# Design review: a minibinder against a NUDIX domain-containing protein

The target is a NUDIX domain-containing protein from Streptosporangiales.

Target sequence: MTREKSMPQLTFAQKAVIVDRDRILLVRKSAADPHNPGLWELPGGRLKTPMEPLAEQITREVLEETGFHVVPDQIIDLWDWQMPVGREIVRVIAVSRLCRVLGDPGKPCRARDDYLDEQAWHPLGLLGGLDVIPSQKPTMQRLPELIPSLSG

Starting binder sequence: SKKEEKVLKKFDKLKEKFKKGEIDDDEFLKEAQILFIEFFEVTKDKNEFLDVLESFKEALREKFKKK

A model of the two together, with the target as the first chain:
């Protein structure tokens, strides 16, 4: 019946930059993913509701995707992208936050409940050669400069 | 409009508080989300919304780099 509104729908996401020394934890889309097969991304996700407590949202998403409990800290970056949802365009505003693992970064505290294909620690200096989901390339390209500054 | 101007003023105030360290990152993100929703509801021009979004991203990056 009518054209949708010209303004895109707005949604928000938090992504975790989980740091251990000079490495960050990333997750990989499965080979069967219809959009981004085999591509790496930061753990995290879109808010389910607008007023969801932010620290709880990011820690829940990280636990589900990686099996780690983390403590979120400072904002590292902010970016946005558009994605189609049916006939509409949605604009996502995302922030990344520095996160640290509670416990041993070599041992997830429990099995992942919402597993992507794989997870791995990636050296910050090698991110430039990594196959990353397009929507996250801008922030991923900035991380080596951002993280050393923050950790210094 | 007056509604848009009020929200823009709130953005300025929020950015100032964050730069001064008067609010932490959780509070900053919470308030920013509310303000983006509020502005999205009152603006009639998506280009104006995108301009404000870009301005906010620039302010965050400037504050982040200075820290």
């Amino acid at each position: 019946m009518t054209r949708e509104k010209s303004m895109p729908q707005l949604t928000f996401a938090q992504k975790a930059v989980i740091v251990d020394r000079d490495r960050i934890l990333l997750v990989r889309k499965s080979a069967a993913d219809p959009h981004n097969p085999g591509l790496w991304e930061l753990p995290g996700g879109r808010l389910k509701t607008p007023m969801e407590p932010l620290a709880e949202q990011i820690t829940r998403e990280v636990l589900e995707e990686t099996g780690f409990h983390v403590v979120p800290d400072q904002i590292i970056d902010l970016w946005d992208w558009q994605m189609p949802v049916g006939r509409e365009i949605v604009r996502v505003i995302a922030v990344s936050r520095l996160c640290r693992v509670l416990g041993d970064p070599g041992k997830p505290c429990r099995a992942r409940d919402d597993y992507l294909d794989e997870q791995a620690w990636h050296p910050l200096g090698l991110l430039g050669g990594l196959d990353v989901i397009p929507s996250q390339k801008p922030t991923m390209q900035r991380l080596p400069e951002l993280i050393p500054s923050l950790s210094g | 409009s007056k509604k848009e101007e009020k929200v823009l003023k709130k953005f300025d105030k929020l950015k100032e508080k964050f730069k001064k360290g008067e609010i932490d990152d959780d509070e900053f993100l919470k308030e920013a989300q509310i303000l983006f929703i509020e502005f999205f509801e009152v603006t009639k021009d998506k280009n104006e919304f995108l301009d404000v979004l870009e301005s906010f991203k620039e302010a965050l990056r400037e504050k982040f780099k200075k820290k």

All structures and changes in binding described here are predicted by computation, and none has been measured.

## The binder's contact face: helices 2 and 3

Trial 1 mutates the binder's arginine 61 to lysine, and predicted affinity is about unchanged. Arg61, on helix 3, sits near the like charge of target Arg142, while lysine makes no lasting target contact. Removing that pairing brings no evident gain, so the starting design remains the running best.

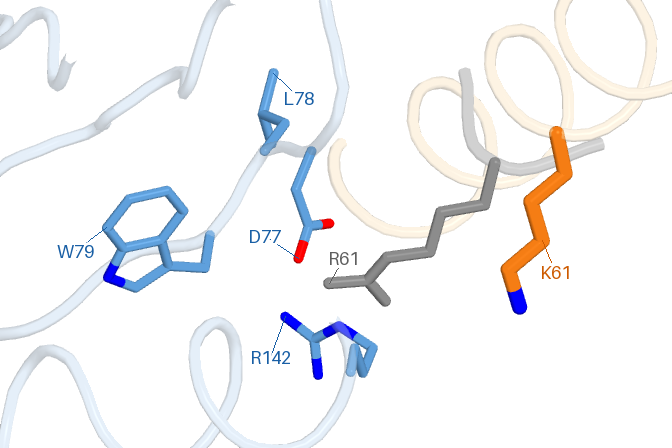
Arginine 61 (old side chain, gray) to lysine (new, orange), with target Asp77, Leu78, Trp79 and Arg142 in blue. Throughout, dashed lines are the polar contacts of just the one model drawn; a bond that most other predictions lack is treated as absent in the text.

Trial 2 combines aspartate 25 to leucine, phenylalanine 40 to tryptophan and leucine 53 to tryptophan. In silico, affinity declines sharply relative to the running best. Originally, Asp25 hydrogen-bonds to the backbone of target Ile75, Phe40 lies along target Pro8, Gln9 and Leu10, and Leu53 meets target Asp80 and Ile93. The variant cannot be placed reliably, so the lost bond and added bulk are only possible causes.

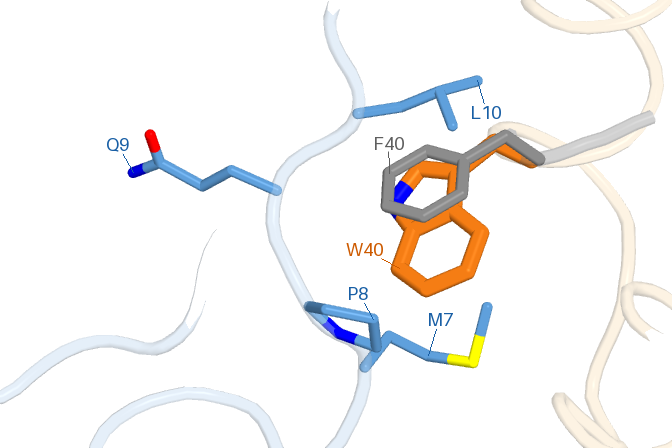
Phenylalanine 40 to tryptophan, laid onto the earlier pose beside target Met7, Pro8, Gln9 and Leu10.

In trial 3, mutating glutamine 33 to glutamate, phenylalanine 36 to tyrosine and phenylalanine 40 to tryptophan would seem to leave predicted affinity lower. On helix 2, positions 33 and 36 still touch target Phe12, and Trp40 adds a hydrogen bond to the backbone of target Pro8, but Ile34 loses target Met51. A charge and a hydroxyl beside a hydrophobic patch may cost more than the bond repays.

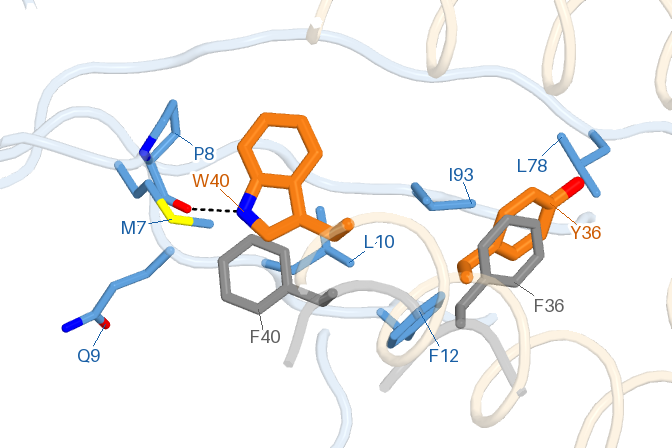
Phenylalanine 40 to tryptophan and phenylalanine 36 to tyrosine, with target Pro8, Leu10, Phe12 and Ile93.

With aspartate 25 to methionine in trial 4, the binder is predicted to bind far more loosely. Asp25, early in helix 2, rests against target Gln74 and Ile75, whereas the variant has no dependable binding position. Methionine cannot replace the carboxylate's bond to the Ile75 backbone, which suggests that this bond is an anchor and also fits the leucine result.

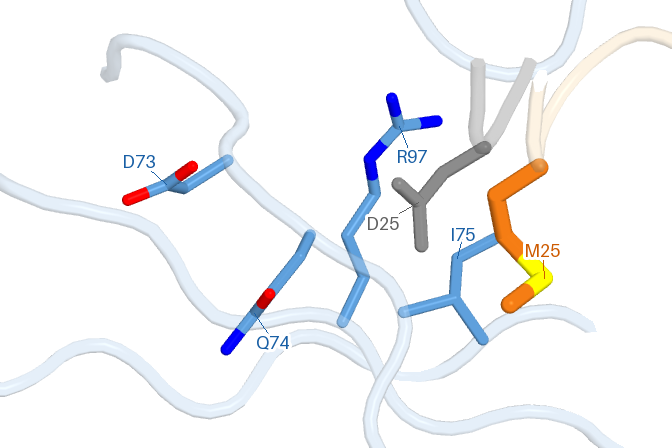
Aspartate 25 to methionine, with target Asp73, Gln74, Ile75 and Arg97.

After leucine 29 to serine and lysine 30 to arginine in trial 5, computed affinity is reduced. Leu29 nestles among target Leu54, Ile75, Val95 and Arg97, while serine only grazes this patch. Arg30 gains hydrogen bonds to the backbone of target Pro50 and Glu52, but these apparently do not make up for the lost hydrophobic packing.

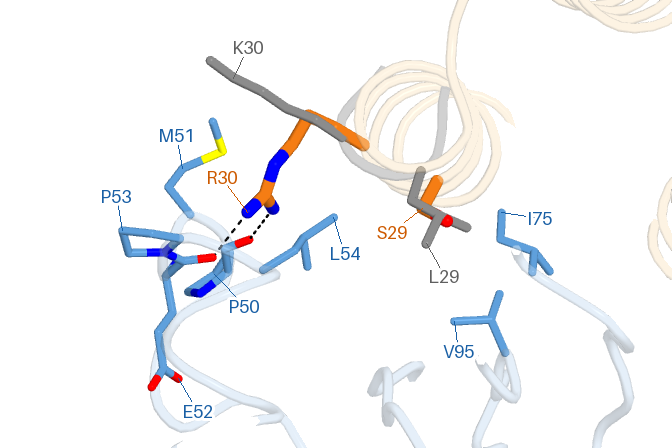
Leucine 29 to serine and lysine 30 to arginine, with target Pro50, Glu52, Leu54, Ile75 and Val95.

Trial 6 mutates isoleucine 37 to leucine, phenylalanine 49 to tyrosine and lysine 57 to histidine. In silico, affinity falls far below the running best. Beforehand, Ile37 touches target Phe12, Phe49 sits against target Leu10, Arg91 and Ile93, and Lys57 brushes target Leu78. No trustworthy complex emerges, so contacts cannot show which mutation is responsible.

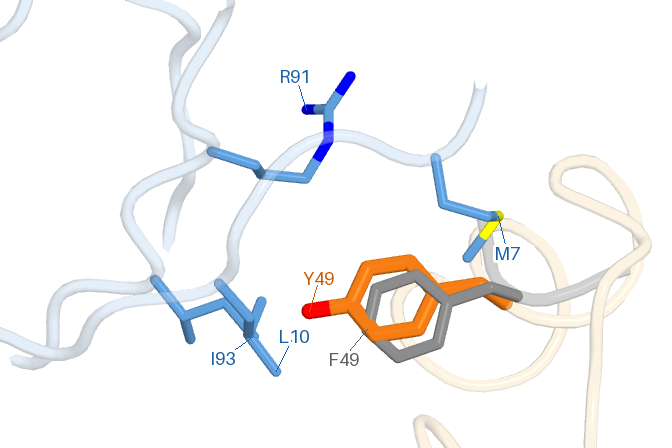
Phenylalanine 49 to tyrosine, laid onto the earlier pose beside target Met7, Leu10, Arg91 and Ile93.

## The middle of the interface: target Phe12 and nearby strands

In trial 7, glutamine 33 to methionine appears to leave predicted affinity higher. Midway along helix 2, methionine keeps the contact with target Phe12 and also reaches target Leu47, while binder Asp26 and Lys30 settle against target Leu54. A flexible nonpolar chain probably suits this hydrophobic patch better than an amide, even though some contacts elsewhere lapse. This variant becomes the running best.

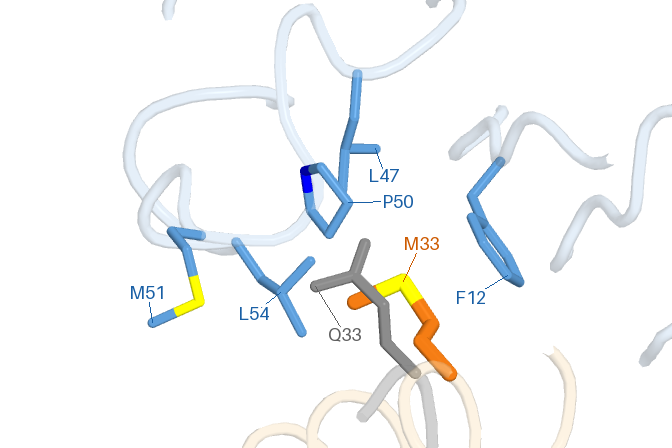
Glutamine 33 to methionine, with target Phe12, Leu47, Pro50, Met51 and Leu54.

With methionine 33 to leucine and glutamate 41 to aspartate in trial 8, the binder is expected to bind much more loosely. Leu33 keeps target Phe12 but misses Leu47, and position 41 has no stable target contact in either form. Binder Glu54 also comes near the like charge of target Asp80. Leucine's shorter reach is a plausible cause, though it is not tested alone.

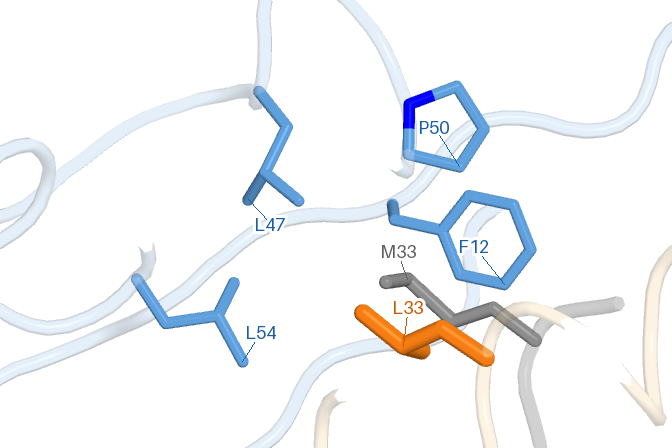
Methionine 33 to leucine, with target Phe12, Leu47, Pro50 and Leu54.

After glutamate 41 to tyrosine and leucine 53 to asparagine in trial 9, predicted affinity is greatly reduced. Glu41 lies off the interface, but Leu53, on helix 3, presses against target Leu78, Asp80 and Ile93. A polar amide may suit that largely hydrophobic site poorly, although the variant's placement is too uncertain to confirm this.

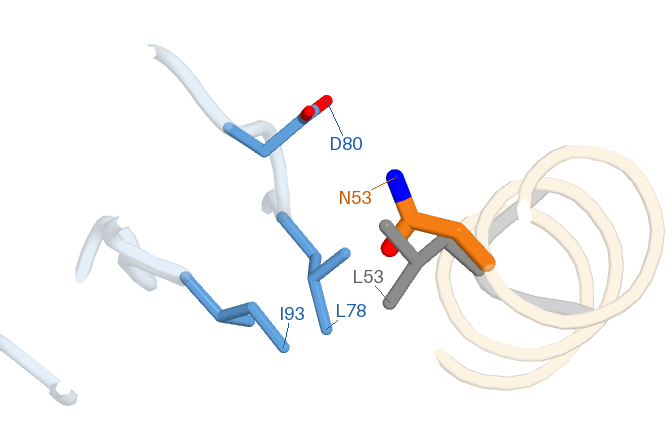
Leucine 53 to asparagine, laid onto the earlier pose beside target Leu78, Asp80 and Ile93.

Trial 10 mutates isoleucine 34 to alanine, and in silico, affinity is on par with the running best. With Met33 present, neither side chain holds a target contact, which probably explains the tolerance. The alanine is not carried forward.

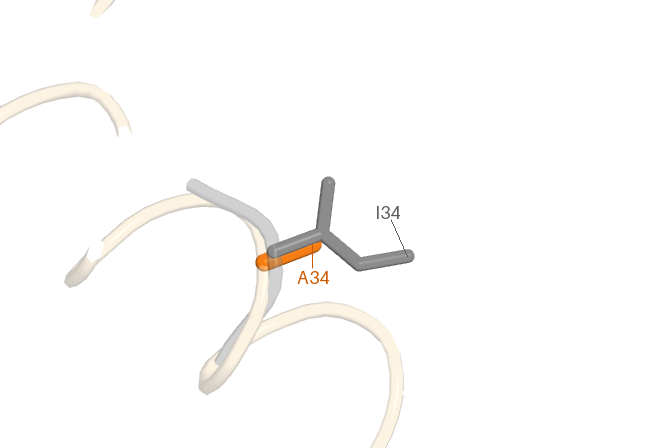
Isoleucine 34 to alanine, with no target residue close enough to draw.

In trial 11, phenylalanine 40 to histidine and leucine 60 to arginine would seem to leave modelled affinity far lower. His40 stays against target Leu10 and hydrogen-bonds to target Arg91. Arg60 keeps target Ile75 but loses Asp77. Both mutations bring polar groups to hydrophobic target residues, so either could account for the drop.

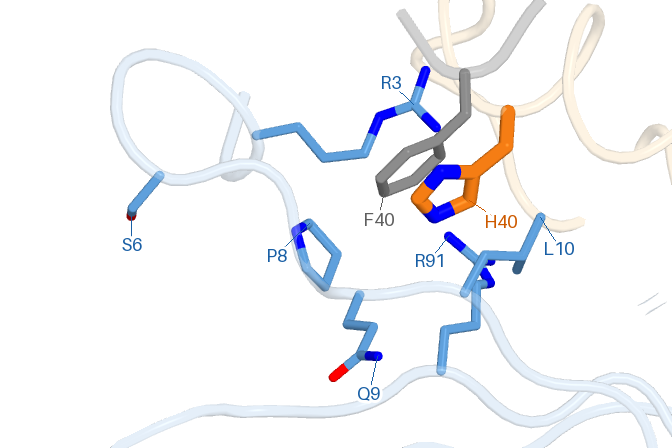
Phenylalanine 40 to histidine, with target Pro8, Gln9, Leu10 and Arg91.

With methionine 33 to tyrosine, leucine 50 to asparagine and lysine 67 to asparagine in trial 12, the binder is predicted to bind much like the running best, which stays in place. Tyr33 spans target Phe12 and Leu47 as methionine does, consistent with reach mattering here. Asn50 gains a hydrogen bond to target Arg91, and position 67 remains free of the target.

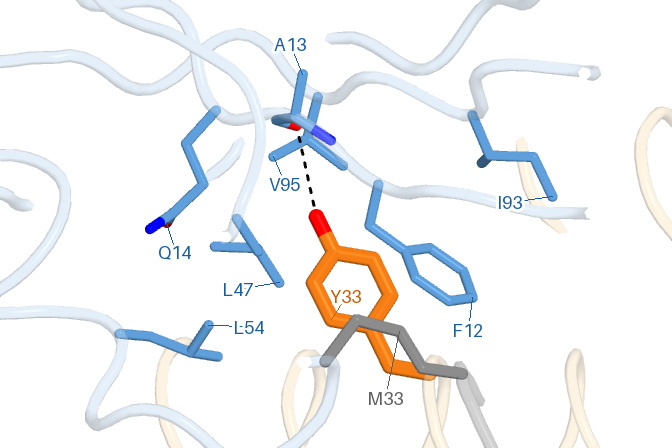
Methionine 33 to tyrosine, with target Phe12, Gln14, Leu47, Leu54 and Val95.

## Helix 3 and the target stretch from Gln74 to Asp80

After phenylalanine 18 to tyrosine and phenylalanine 64 to leucine in trial 13, predicted affinity is improved. Phe64, late in helix 3, contacts target Gln74, Ile76, Leu146 and Leu150, whereas Leu64 rests on target Ile75. Tyr18, on helix 1, now grazes that same residue, and binder Phe28 returns to it. A closer fit around Ile75 may explain the gain, but neither mutation is isolated. Both enter the running best.

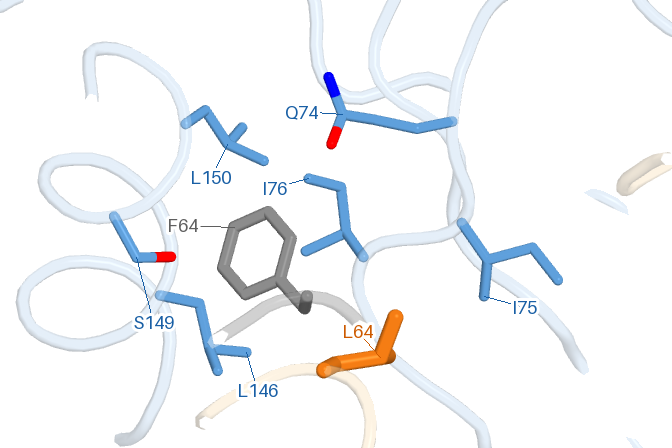
Phenylalanine 64 to leucine, with target Gln74, Ile75, Ile76, Leu146 and Leu150.

Trial 14 mutates leucine 50 to histidine and leucine 64 to alanine. In silico, affinity declines steeply relative to the running best. Leu50 leans on target Arg91, which histidine only skims. Ala64 gives up target Ile75, as does binder Phe28. Position 64 may need more bulk than alanine offers, though His50 could share the blame.

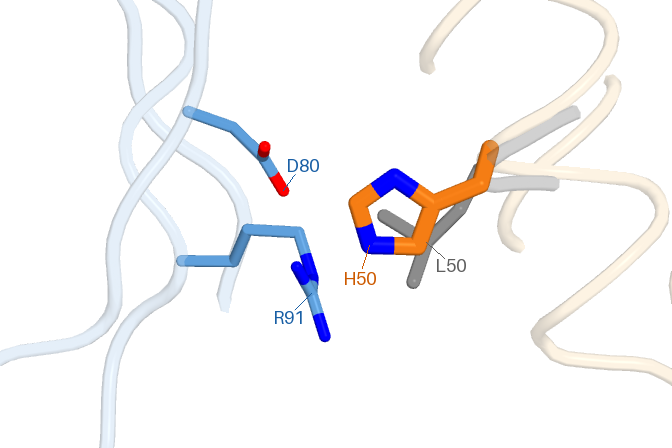
Leucine 50 to histidine, with the old binder laid onto the new pose beside target Asp80 and Arg91.

In trial 15, phenylalanine 56 to threonine, leucine 60 to methionine and lysine 65 to valine appear to leave computed affinity much lower. Thr56 hardly reaches target Leu78, where the ring sits in the running best, and Val65 forfeits a salt bridge to target Glu145. Met60 keeps target Leu78 and adds Ile75, but this presumably cannot offset those losses.

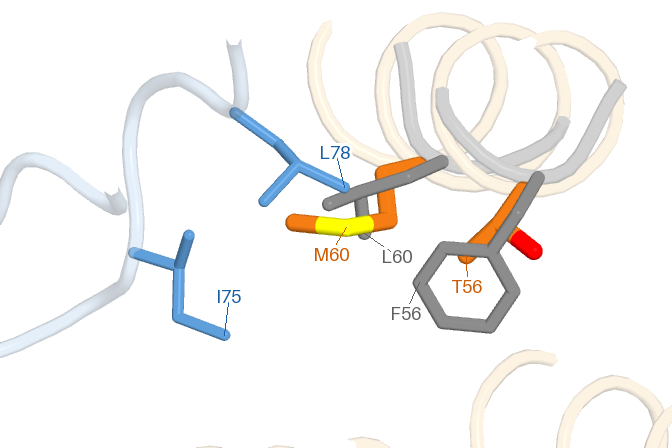
Leucine 60 to methionine and phenylalanine 56 to threonine, with target Ile75 and Leu78.

With lysine 44 to aspartate, lysine 57 to arginine and lysine 67 to asparagine in trial 16, the binder is predicted to bind more tightly. Arg57 trades a salt bridge with target Asp80 for a hydrogen bond to the backbone of target Leu78, and lies against target Arg142 despite their like charges. Two loop positions that had no lasting contact now engage: Asp44 touches target Met7, and Asn67 hydrogen-bonds to target Gln74.

The whole binder shifts, so no single mutation earns the credit. Asn67 holds no contact in trial 12, suggesting that its bond depends on this context. All three mutations join the running best.

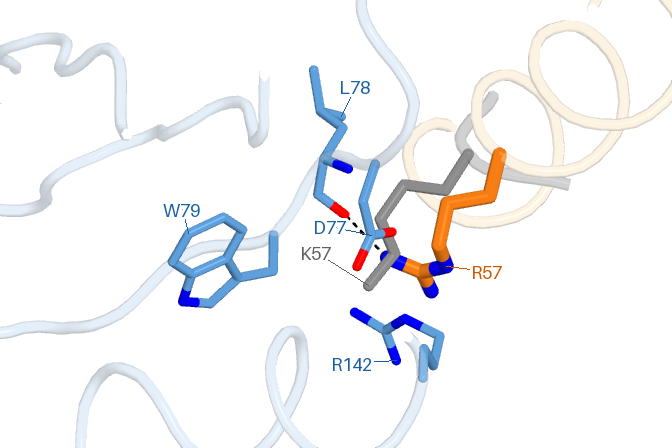
Lysine 57 to arginine, with the old binder laid onto the new pose beside target Asp77, Leu78, Trp79 and Arg142.

## The start of helix 2, beside target Ile75 and Arg97

After phenylalanine 28 to tryptophan in trial 17, predicted affinity is reduced. In the running best, Phe28 only brushes target Ile75, and tryptophan makes fuller contact. However, binder Phe40, Phe49 and Leu64 lose target Arg91, Asp80 and Gln74, respectively, while other contacts form. The larger ring may disturb the binder's seating, but the contacts give no clear explanation.

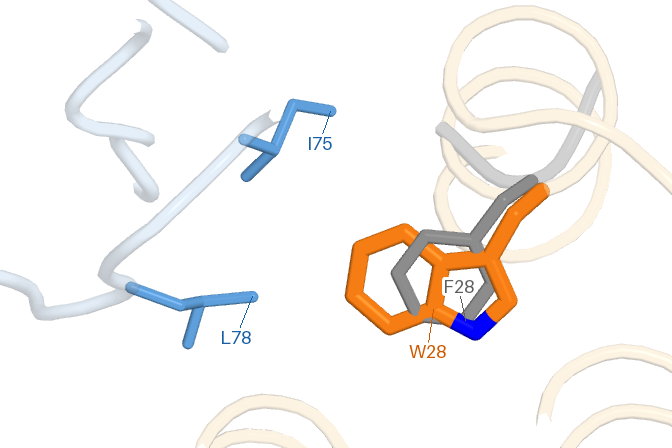
Phenylalanine 28 to tryptophan, with target Ile75 and Leu78.

Trial 18 mutates aspartate 26 to phenylalanine and phenylalanine 36 to tyrosine. In silico, affinity drops far below the running best. Asp26 touches target Leu54 and forms a salt bridge with target Arg97, while Phe36 sits against target Phe12 and Ile93. The variant has no reliable placement. Losing the charge pair is a plausible cause, although Tyr36 also features in the weaker prediction of trial 3.

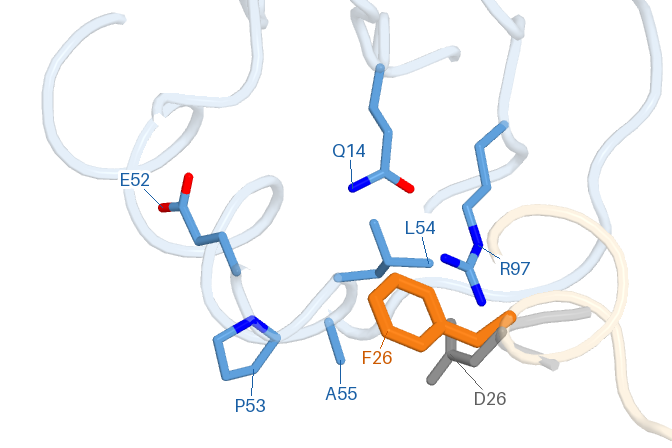
Aspartate 26 to phenylalanine, laid onto the earlier pose beside target Gln14, Leu54, Ala55 and Arg97.

## The whole interface

The best design overall comes from trial 16. It carries Tyr18, Met33, Asp44, Arg57, Leu64 and Asn67, has a confidently modelled interface, and is predicted to bind far better than the starting design.

Final binder sequence: SKKEEKVLKKFDKLKEKYKKGEIDDDEFLKEAMILFIEFFEVTDDKNEFLDVLESFREALREKLKKN

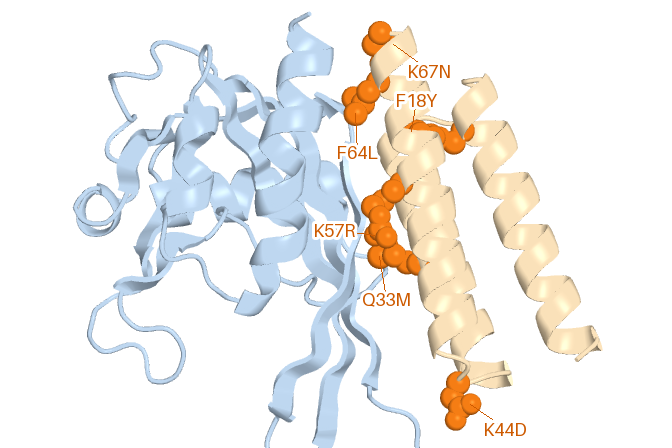
The final complex, with the target pale blue, the binder pale orange and side chains that differ from the start as orange spheres.

The predictions favor a hydrophobic binder face with polar anchors at its edges. On helix 2, they favor aspartates at 25, for the target's Ile75 backbone, and at 26, for target Arg97. Leu29 covers target Leu54, Ile75 and Val95, and position 33 does best with a side chain that reaches both target Phe12 and Leu47, such as methionine or possibly tyrosine. Phe36, Ile37 and Phe40 extend the nonpolar surface toward target Leu10.

On helix 3, the predictions favor keeping Phe49, Leu53, Phe56 and Leu60 hydrophobic, with a medium-sized leucine at 64. Arg57 and the loop residues Asp44 and Asn67 are favored as a set. Most of these preferences rest on combined mutations, so the evidence for Asp25 and Met33 is the most direct.

The predictions argue against removing the aspartate anchors, enlarging position 28 to tryptophan, and putting small or polar side chains in the hydrophobic face, even when the variant gains a hydrogen bond.